The target was Ribonuclease VapC, a bacterial protein, and the binder was a nanobody whose residues are numbered sequentially along the chain shown.

Target sequence: MVLIDTNIAVSLWVENDWTHAARRLLEKDSDWRTESFALIEFANVMATYVRMGMTSEREALSQLDEVEAFLSPGSTIVSHPQALSMAIAYKVLVYDARFLVAARKLGVKLVTEDAALRRAAPELTQSLNEALAA
Starting binder sequence: QVQLVESGGGLVQAGGSLRLSCAASGFTISSAISYWYRQAPGKEREWVAAIYGSGEITRYADSVKGRFTISRDNAKNTVYLQMNSLKPEDTAVYYCNVIRRPNVDIKENYWGQGTQVTVSA

Predicted structure:
């Protein structure tokens, strides 16, 4: 079971420096989990790309269909009070805290390339390389 | 006219292999999400495998991981399921399922007729 944030999921559909490692992680463990906010964040990334002329609305909607089909079976919804409490305790944004609550609930570390988030919550987070080595 | 035709099913002994094919016509398979499902007698239809995007993103049900491989040949407009180390519990009708978005307003969901796989002990 692998818990990921939005940026790890995006790297599978939008090639970047993490794409190779993310694909290897998927080969290692196909049970990918996330927090429900990831789809909202992905949609926002696609909306930005359309506004910048980097993709079309049709293509963005097709990619969102794929990401939704890929993530929805493993998506979890966390409690708003728990996300707020976690954000205060770790001094992070509530958006990030939702993924930390999911990590605690599932009993696994969140895979994230956000170094600031890993510094804030080292016991709840890991890098792509750490997930691949485990 | 959109059509999905499965083939390659049959009778095989446990430990054997089969390759299923899903040939698409009326649209380009490379622009779609492709799935394999199966349904055993008296059971619910269950997901088996998926292939997304450029064909490098794949997922498998735990019961088939390491034994089955989904792939796509864009030149032949065909999705495959390579089934190795077959077990009697793999006995089912296997269905190809394709989801595509031809335009911003429409998402379409297509099913093939199914192909029977029977694995004898």
């Amino acid at each position: 079971m692998v818990l990921i944030d939005t940026n790890i999921a995006v790297s599978l559909w939008v090639e970047n420096d993490w794409t190779h490692a993310a694909r290897r992680l998927l080969e290692k463990d196909s049970d990918w989990r996330t927090e429900s906010f990831a789809l909202i964040e992905f949609a926002n990334v696609m909306a930005t790309y359309v506004r910048m002329g980097m993709t079309s609305e049709r293509e963005a909607l097709s990619q969102l269909d794929e990401v939704e089909a890929f993530l929805s079976p493993g998506s979890t919804i966390v409690s708003h009070p728990q996300a707020l409490s976690m954000a205060i305790a770790y001094k992070v944004l509530v958006y990030d805290a939702r993924f930390l609550v999911a990590a605690r609930k599932l009993g696994v570390k969140l895979v994230t390339e956000d170094a600031a988030l890993r510094r804030a919550a080292p016991e709840l987070t890991q890098s792509l390389n750490e997930a691949l080595a485990a | 006219q959109v059509q999905l035709v499965e083939s390659g099913g049959g009778l095989v002994q446990a430990g054997g292999s089969l390759r299923l094919s899903c040939a698409a016509s009326g649209f380009t398979i490379s622009s779609a999400i492709s799935y394999w499902y199966r349904q055993a007698p008296g059971k619910e239809r269950e997901w088996v495998a998926a292939i997304y995007g450029s064909g490098e993103i794949t997922r498998y049900a735990d019961s088939v991981k390491g034994r089955f491989t989904i792939s796509r040949d864009n030149a032949k407009n065909t999705v495959y399921l390579q089934m190795n180390s077959l077990k009697p519990e793999d006995t089912a009708v296997y269905y190809c399922n394709v989801i595509r978005r031809p335009n911003v307003d429409i998402k379409e969901n297509y099913w093939g007729q199914g192909t029977q796989v029977t694995v004898s002990a």

Every structure and every statement about binding given here was computed, not measured in an experiment.

The first round made a single replacement in CDR2 of the starting design, G55A. G55 had no steady contact with the target, although its neighbour E56 formed a salt bridge with target R23. The variant was predicted to bind more tightly than the start and became the template. In the new model, the backbone of A55 hydrogen-bonded to R23, while the E56 salt bridge, the contact of Y52 with target W13 and the backbone hydrogen bond from G53 to target E66 were all lost. One possible reason is that alanine is less flexible than glycine and so holds the loop more steadily, but the contacts alone do not settle this.

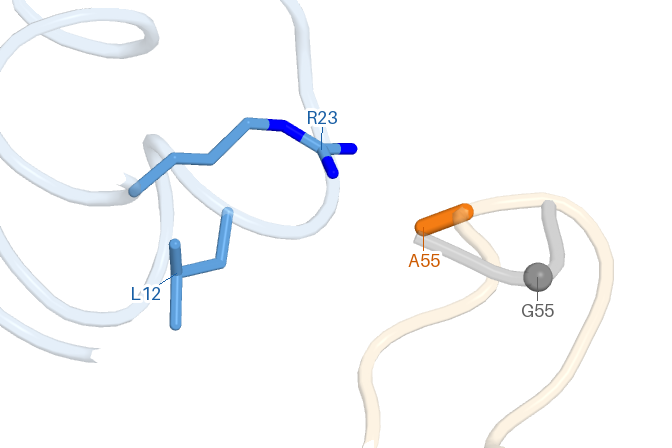
Close-up of G55A, with the old binder laid onto the new pose, the old side chain in gray, the new one in orange and target residues L12 and R23 in blue. In every panel, a dashed line is a polar contact in that particular model; only those that persist from model to model count as bonds in the text.

The second round combined Y35H in CDR1, S54R in CDR2 and R101S in CDR3. In the template, Y35 only grazed target A69 and S54 only grazed target E66. R101 did much more: its side chain formed a salt bridge with target D65 and lay against L61, and its backbone hydrogen-bonded to R58. The triple variant was predicted to bind much more weakly, and the template was kept. Its modelled pose was too uncertain for new contacts to be read. Serine is short and uncharged, so loss of the salt bridge to D65 may have contributed, but the three replacements cannot be separated here.

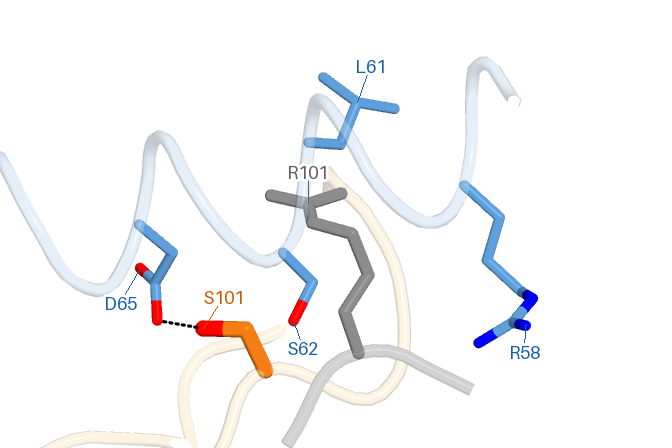
Close-up of R101S, with target residues R58, L61, S62 and D65.

The third round paired I33V in CDR1 with Y52F in CDR2. I33 rested against target E66, and Y52 against A69 and F70. By the score the pair was inferior to the template, which stayed in place. V33 and F52 kept the same contacts as their predecessors, but the backbone hydrogen bond from A55 to R23 disappeared. Both replacements were conservative, one removing a methylene group and the other a hydroxyl, and the contacts do not show which mattered more.

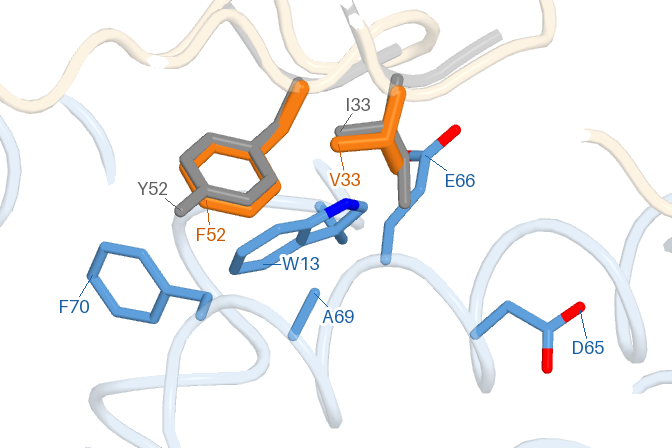
Close-up of Y52F and I33V, with target residues W13, D65, E66, A69 and F70.

The fourth round joined T58I in CDR2 to N103S in CDR3. Both original residues sat at the margin of the interface, T58 lightly touching target L26 and N103 lightly touching R58. The modelled interface improved, and this double variant became the new template. I58 and S103 touched the target no more than before. The gains appeared at unchanged positions: R101 now also met target S62, and K107 formed a salt bridge with D65. How the two replacements led to this is not evident from the contacts, and neither can be credited alone.

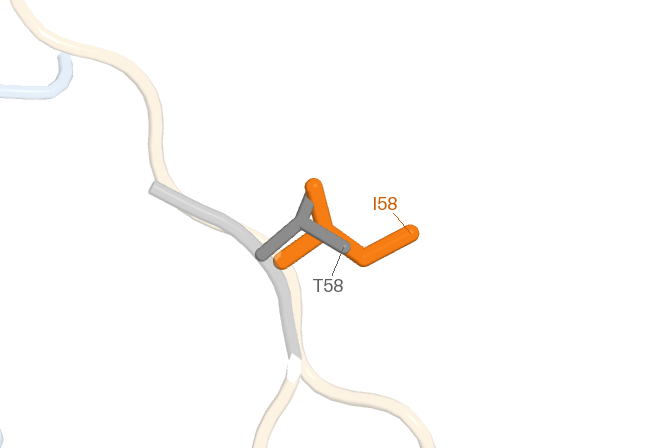
Close-up of T58I, where no target residue is close enough to be drawn.

The fifth round replaced two contact residues at once, Y52L in CDR2 and R101K in CDR3. Y52 lay against target A69 and F70. R101 bridged to D65, touched L61 and S62, and hydrogen-bonded to R58 through its backbone. The pair was predicted to destabilize the complex severely, so the template did not change. No dependable placement emerged for either new side chain. Lysine keeps the positive charge that suits D65, so charge loss cannot be the explanation at 101; the loss of tyrosine's aromatic ring at 52 may have played a part.

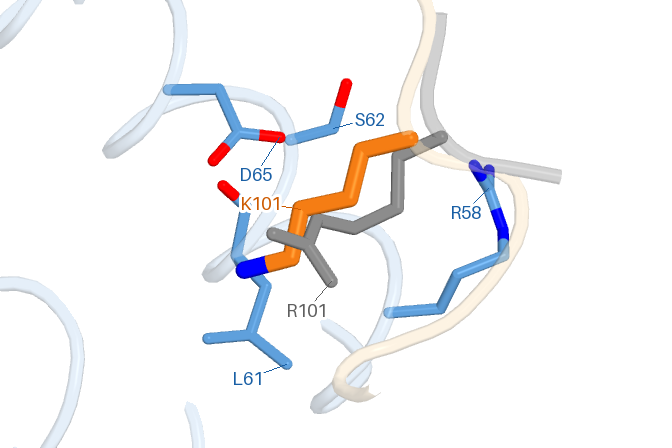
Close-up of R101K, with the variant laid onto the earlier design's pose and target residues R58, L61, S62 and D65.

The sixth round introduced Y35L in CDR1 together with R101Y and V104K in CDR3. Y35 made only slight contact with A69, R101 held the contacts just described, and V104 nestled against target E57, R58 and L61. The combination was predicted to be strongly deleterious and was set aside. The model again gave no trustworthy position for the new residues. Tyrosine cannot replace arginine's charge opposite D65, and a lysine at 104 would bring positive charge close to R58; either could have hurt, and this round does not tell them apart.

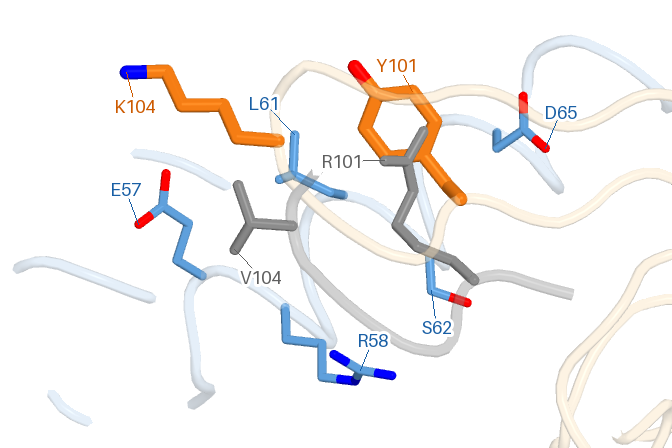
Close-up of R101Y and V104K, with target residues E57, R58, L61, S62 and D65.

The seventh round tested R101Y by itself, on the same template. The residue being replaced still combined the salt bridge to D65, contact with L61 and S62, and the backbone hydrogen bond to R58. The single variant was predicted to bind far more weakly than the template, which remained. Its pose was unreliable, so the contacts of Y101 are unknown. Because nothing else had changed, the loss can be assigned to this position, and the likeliest reason is that tyrosine, though large, has no positive charge to pair with D65.

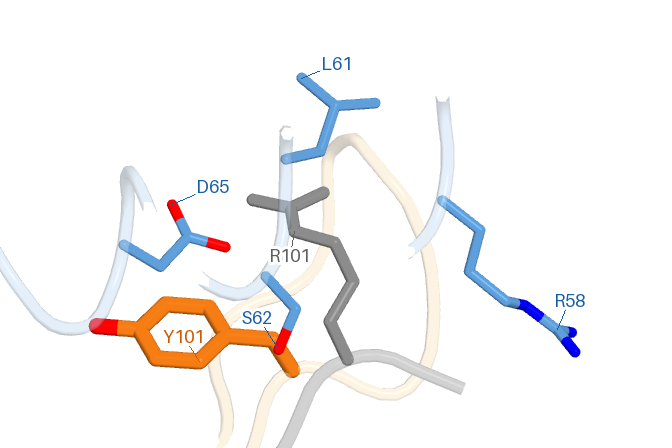
Close-up of R101Y, with target residues R58, L61, S62 and D65.

The eighth round combined I33L in CDR1 with R101K in CDR3. I33 rested on E66, and R101 kept its contacts with R58, L61, S62 and D65. Against the template the double variant was inferior by a wide margin, and it was not carried forward. Neither L33 nor K101 could be placed with confidence. Both replacements preserved the general character of the side chain, hydrophobic in one case and positively charged in the other, so the result hints that shape matters at one or both positions without showing which.

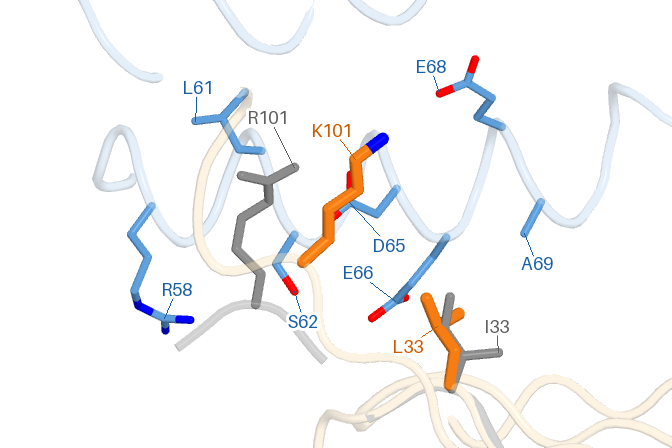
Close-up of R101K and I33L, with the variant laid onto the earlier design's pose and target residues R58, L61, S62, D65, E66, E68 and A69.

The ninth round changed three CDR2 residues: S54R, E56G and I57V. S54 had no steady contact, E56 no longer did more than brush R23, and I57 sat against target L12, W13 and F70. The triple variant was predicted to stabilize the complex relative to the template and replaced it. R54 came lightly into contact with E66, G56 had no steady contact, and V57 retained all three of its predecessor's neighbours. Y52 and A55 both gained contact with W13, whereas R101 lost its contact with S62. Positive R54 near negative E66 is a plausible help, but the benefit belongs to the three replacements jointly.

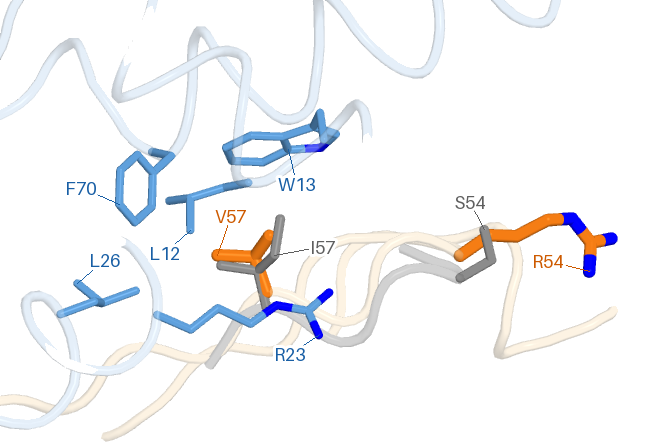
Close-up of I57V and S54R, with target residues L12, W13, R23, L26 and F70.

The tenth round made one replacement, R101S, on this new template. R101 still bridged to D65, touched L61 and hydrogen-bonded to R58 through its backbone. The change was predicted to be severely deleterious, and the template stood. No reliable pose was available for S101. As a single replacement it ties the loss to position 101, where serine offers neither the charge to pair with D65 nor the length to cover L61.

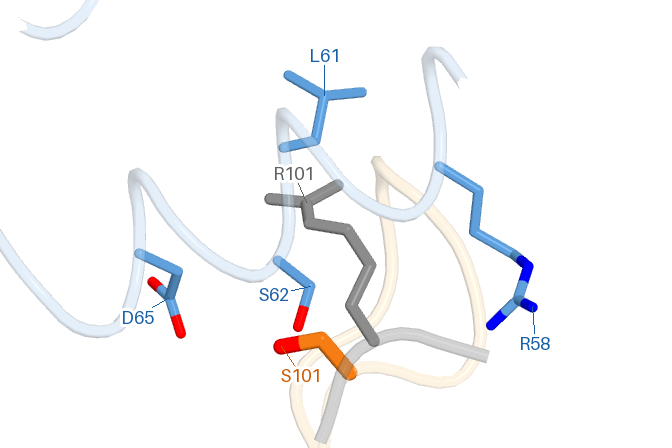
Close-up of R101S, with target residues R58, L61, S62 and D65.

The eleventh round brought together I33L, V57G and R101K. I33 contacted E66, V57 filled the space beside L12, W13 and F70, and R101 held its place near R58, L61 and D65. The modelled interface deteriorated sharply, leaving the template as it was. None of the three new residues had a dependable position. Glycine has no side chain to set against L12, W13 and F70, which probably cost something, although the other two replacements were present as well.

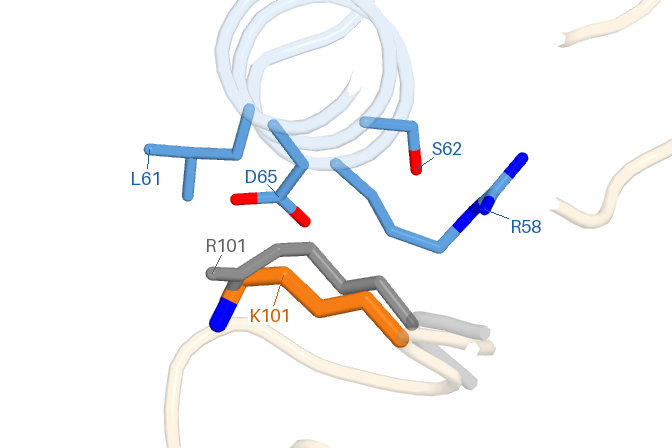
Close-up of R101K, with the variant laid onto the earlier design's pose and target residues R58, L61, S62 and D65.

The twelfth round tested Y52F alone. In this template Y52 touched W13, E66, A69 and F70. The variant was predicted to bind more weakly, though without the collapse seen in some other rounds, and the template was retained. F52 kept its contacts with E66, A69 and F70 but lost W13. Since the two side chains differ only by a hydroxyl group, that polar group appears to be useful here.

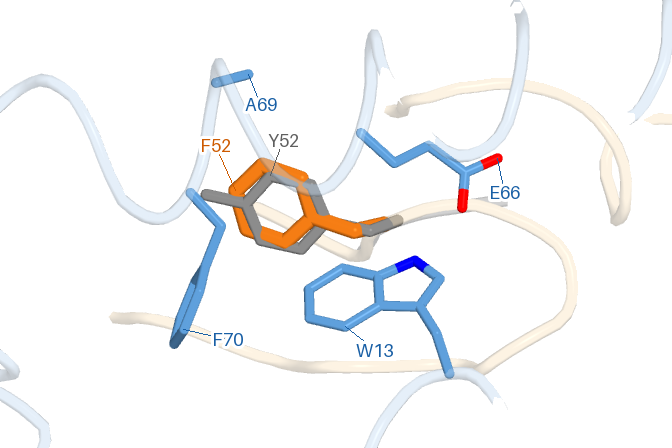
Close-up of Y52F, with target residues W13, E66, A69 and F70.

The thirteenth round placed a charge in CDR2 with G53D. G53 had only grazed E66. By the score the variant was greatly inferior, and the template was unchanged. The model did show added contacts: the backbones of D53 and R54 each hydrogen-bonded to E66, and R54 also lay against it. In exchange, Y52 lost W13, and V57 lost both L12 and W13. Putting a negative aspartate beside the negative E66 is a likely cause.

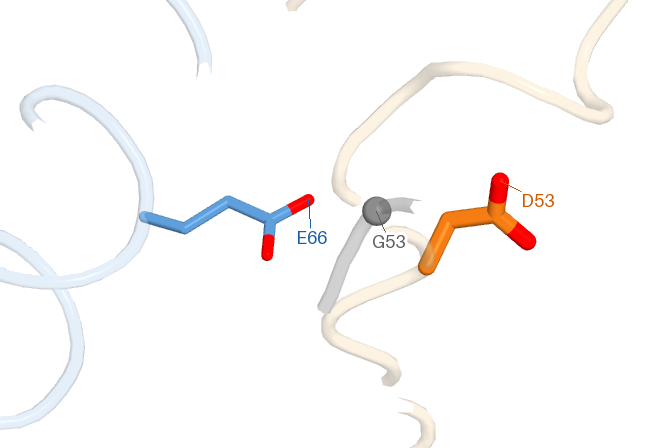
Close-up of G53D, with target residue E66.

The fourteenth round enlarged or reshaped three side chains: I33L, A55L and P102Y. I33 met E66, A55 touched W13 and hydrogen-bonded to R23 through its backbone, and P102 just reached R58. The combination was predicted to destabilize the complex strongly and was not kept. L33 touched D65 and E66, L55 kept W13 but lost the bond to R23, and Y102 had no steady contact. Elsewhere, V104 lost E57 and R58, K107 lost D65, and R100 came near the like-charged R58, while K65 gained a hydrogen bond to S30. Added bulk may have shifted the binder, but no single replacement can be blamed.

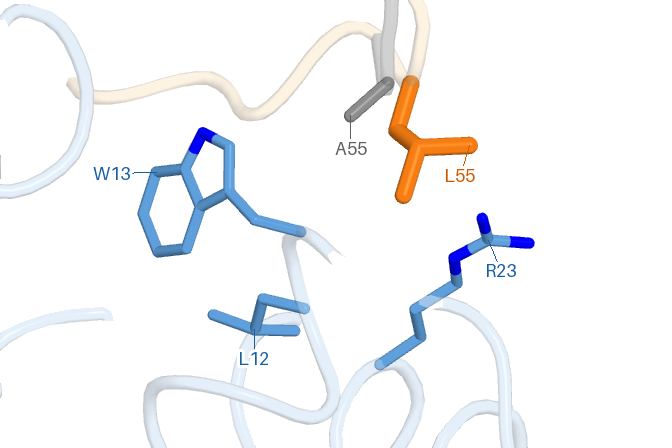
Close-up of A55L, with target residues L12, W13 and R23.

The fifteenth round tried Y52I alone, against the same four neighbours: W13, E66, A69 and F70. It was predicted to be deleterious, and the template held. I52 kept all but W13. A55 also lost W13, V57 lost L12, and R59 exchanged its side-chain hydrogen bond to the backbone of S30 for a salt bridge with D31. I33 gained D65 and A69, yet this did not compensate. Isoleucine is hydrophobic but lacks both the aromatic ring and the hydroxyl of tyrosine, which may explain the lost contact with W13.

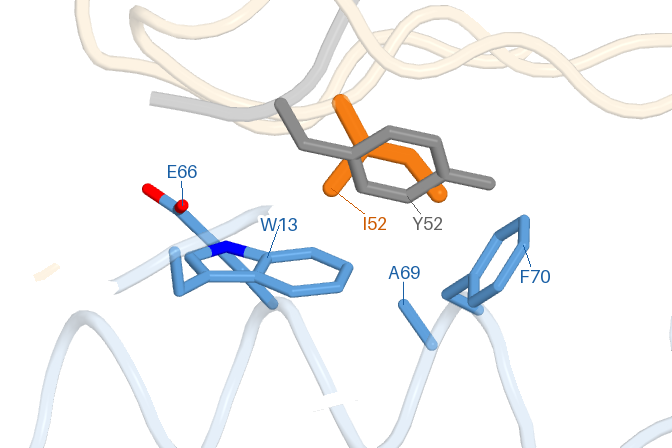
Close-up of Y52I, with target residues W13, E66, A69 and F70.

The sixteenth round made the single replacement R101H, at the residue that bridged to D65, touched L61 and hydrogen-bonded to R58 through its backbone. The variant was predicted to bind much more weakly, and the template was not replaced. H101 had no trustworthy pose. Histidine is shorter than arginine and mostly uncharged at neutral pH, so it would be a poor partner for D65.

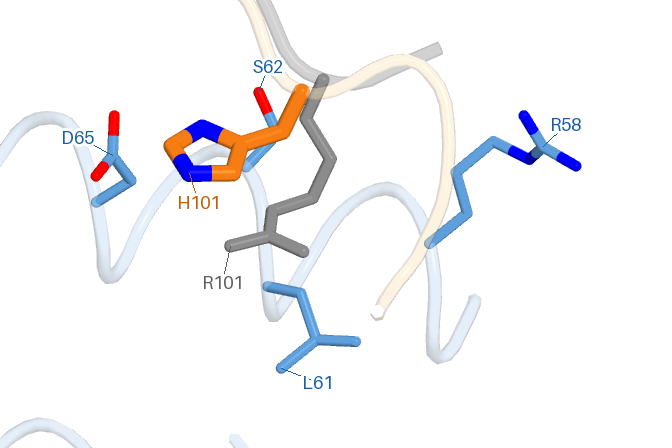
Close-up of R101H, with target residues R58, L61, S62 and D65.

The best design overall was therefore the ninth-round variant, which carries S54R, G55A, E56G, I57V, T58I and N103S. It was predicted to bind far more tightly than the start, with moderate confidence in its modelled interface.

Final binder sequence: QVQLVESGGGLVQAGGSLRLSCAASGFTISSAISYWYRQAPGKEREWVAAIYGRAGVIRYADSVKGRFTISRDNAKNTVYLQMNSLKPEDTAVYYCNVIRRPSVDIKENYWGQGTQVTVSA

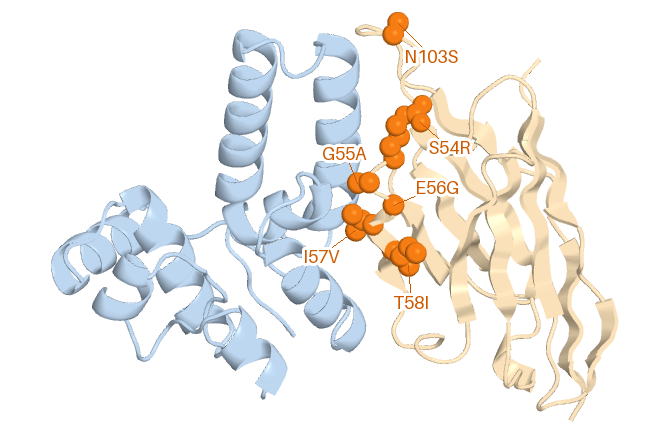
The whole final complex, with the target in pale blue, the binder in pale orange and the side chains that differ from the start as orange spheres.

Taken together, the predictions favor a binder that meets two neighbouring features of this target: a hydrophobic patch formed by L12, W13 and F70, and a charged helical stretch containing R58, L61 and D65. Position 101 carries the second, and the predictions favor arginine there. Serine, tyrosine and histidine were each strongly unfavorable alone; lysine failed only in combinations, so its own cost is unknown, but positive charge alone did not rescue those designs. At position 52 they favor tyrosine, an aromatic side chain with a hydroxyl, since phenylalanine and isoleucine were each worse alone and both lost W13. Position 57 appears to suit a compact hydrophobic residue, with valine accepted in a winning combination and glycine present only in a losing one. At position 55, alanine was better than glycine, while leucine appeared only in an unsuccessful trio. Position 53 is best left as glycine, or at least free of negative charge, because E66 lies close by. Isoleucine at 33 and valine at 104 are reasonable to keep, though their replacements were tested only alongside others. The E56 salt bridge with R23 seems dispensable, since the design improved both when it was lost and when E56 itself was replaced in combination.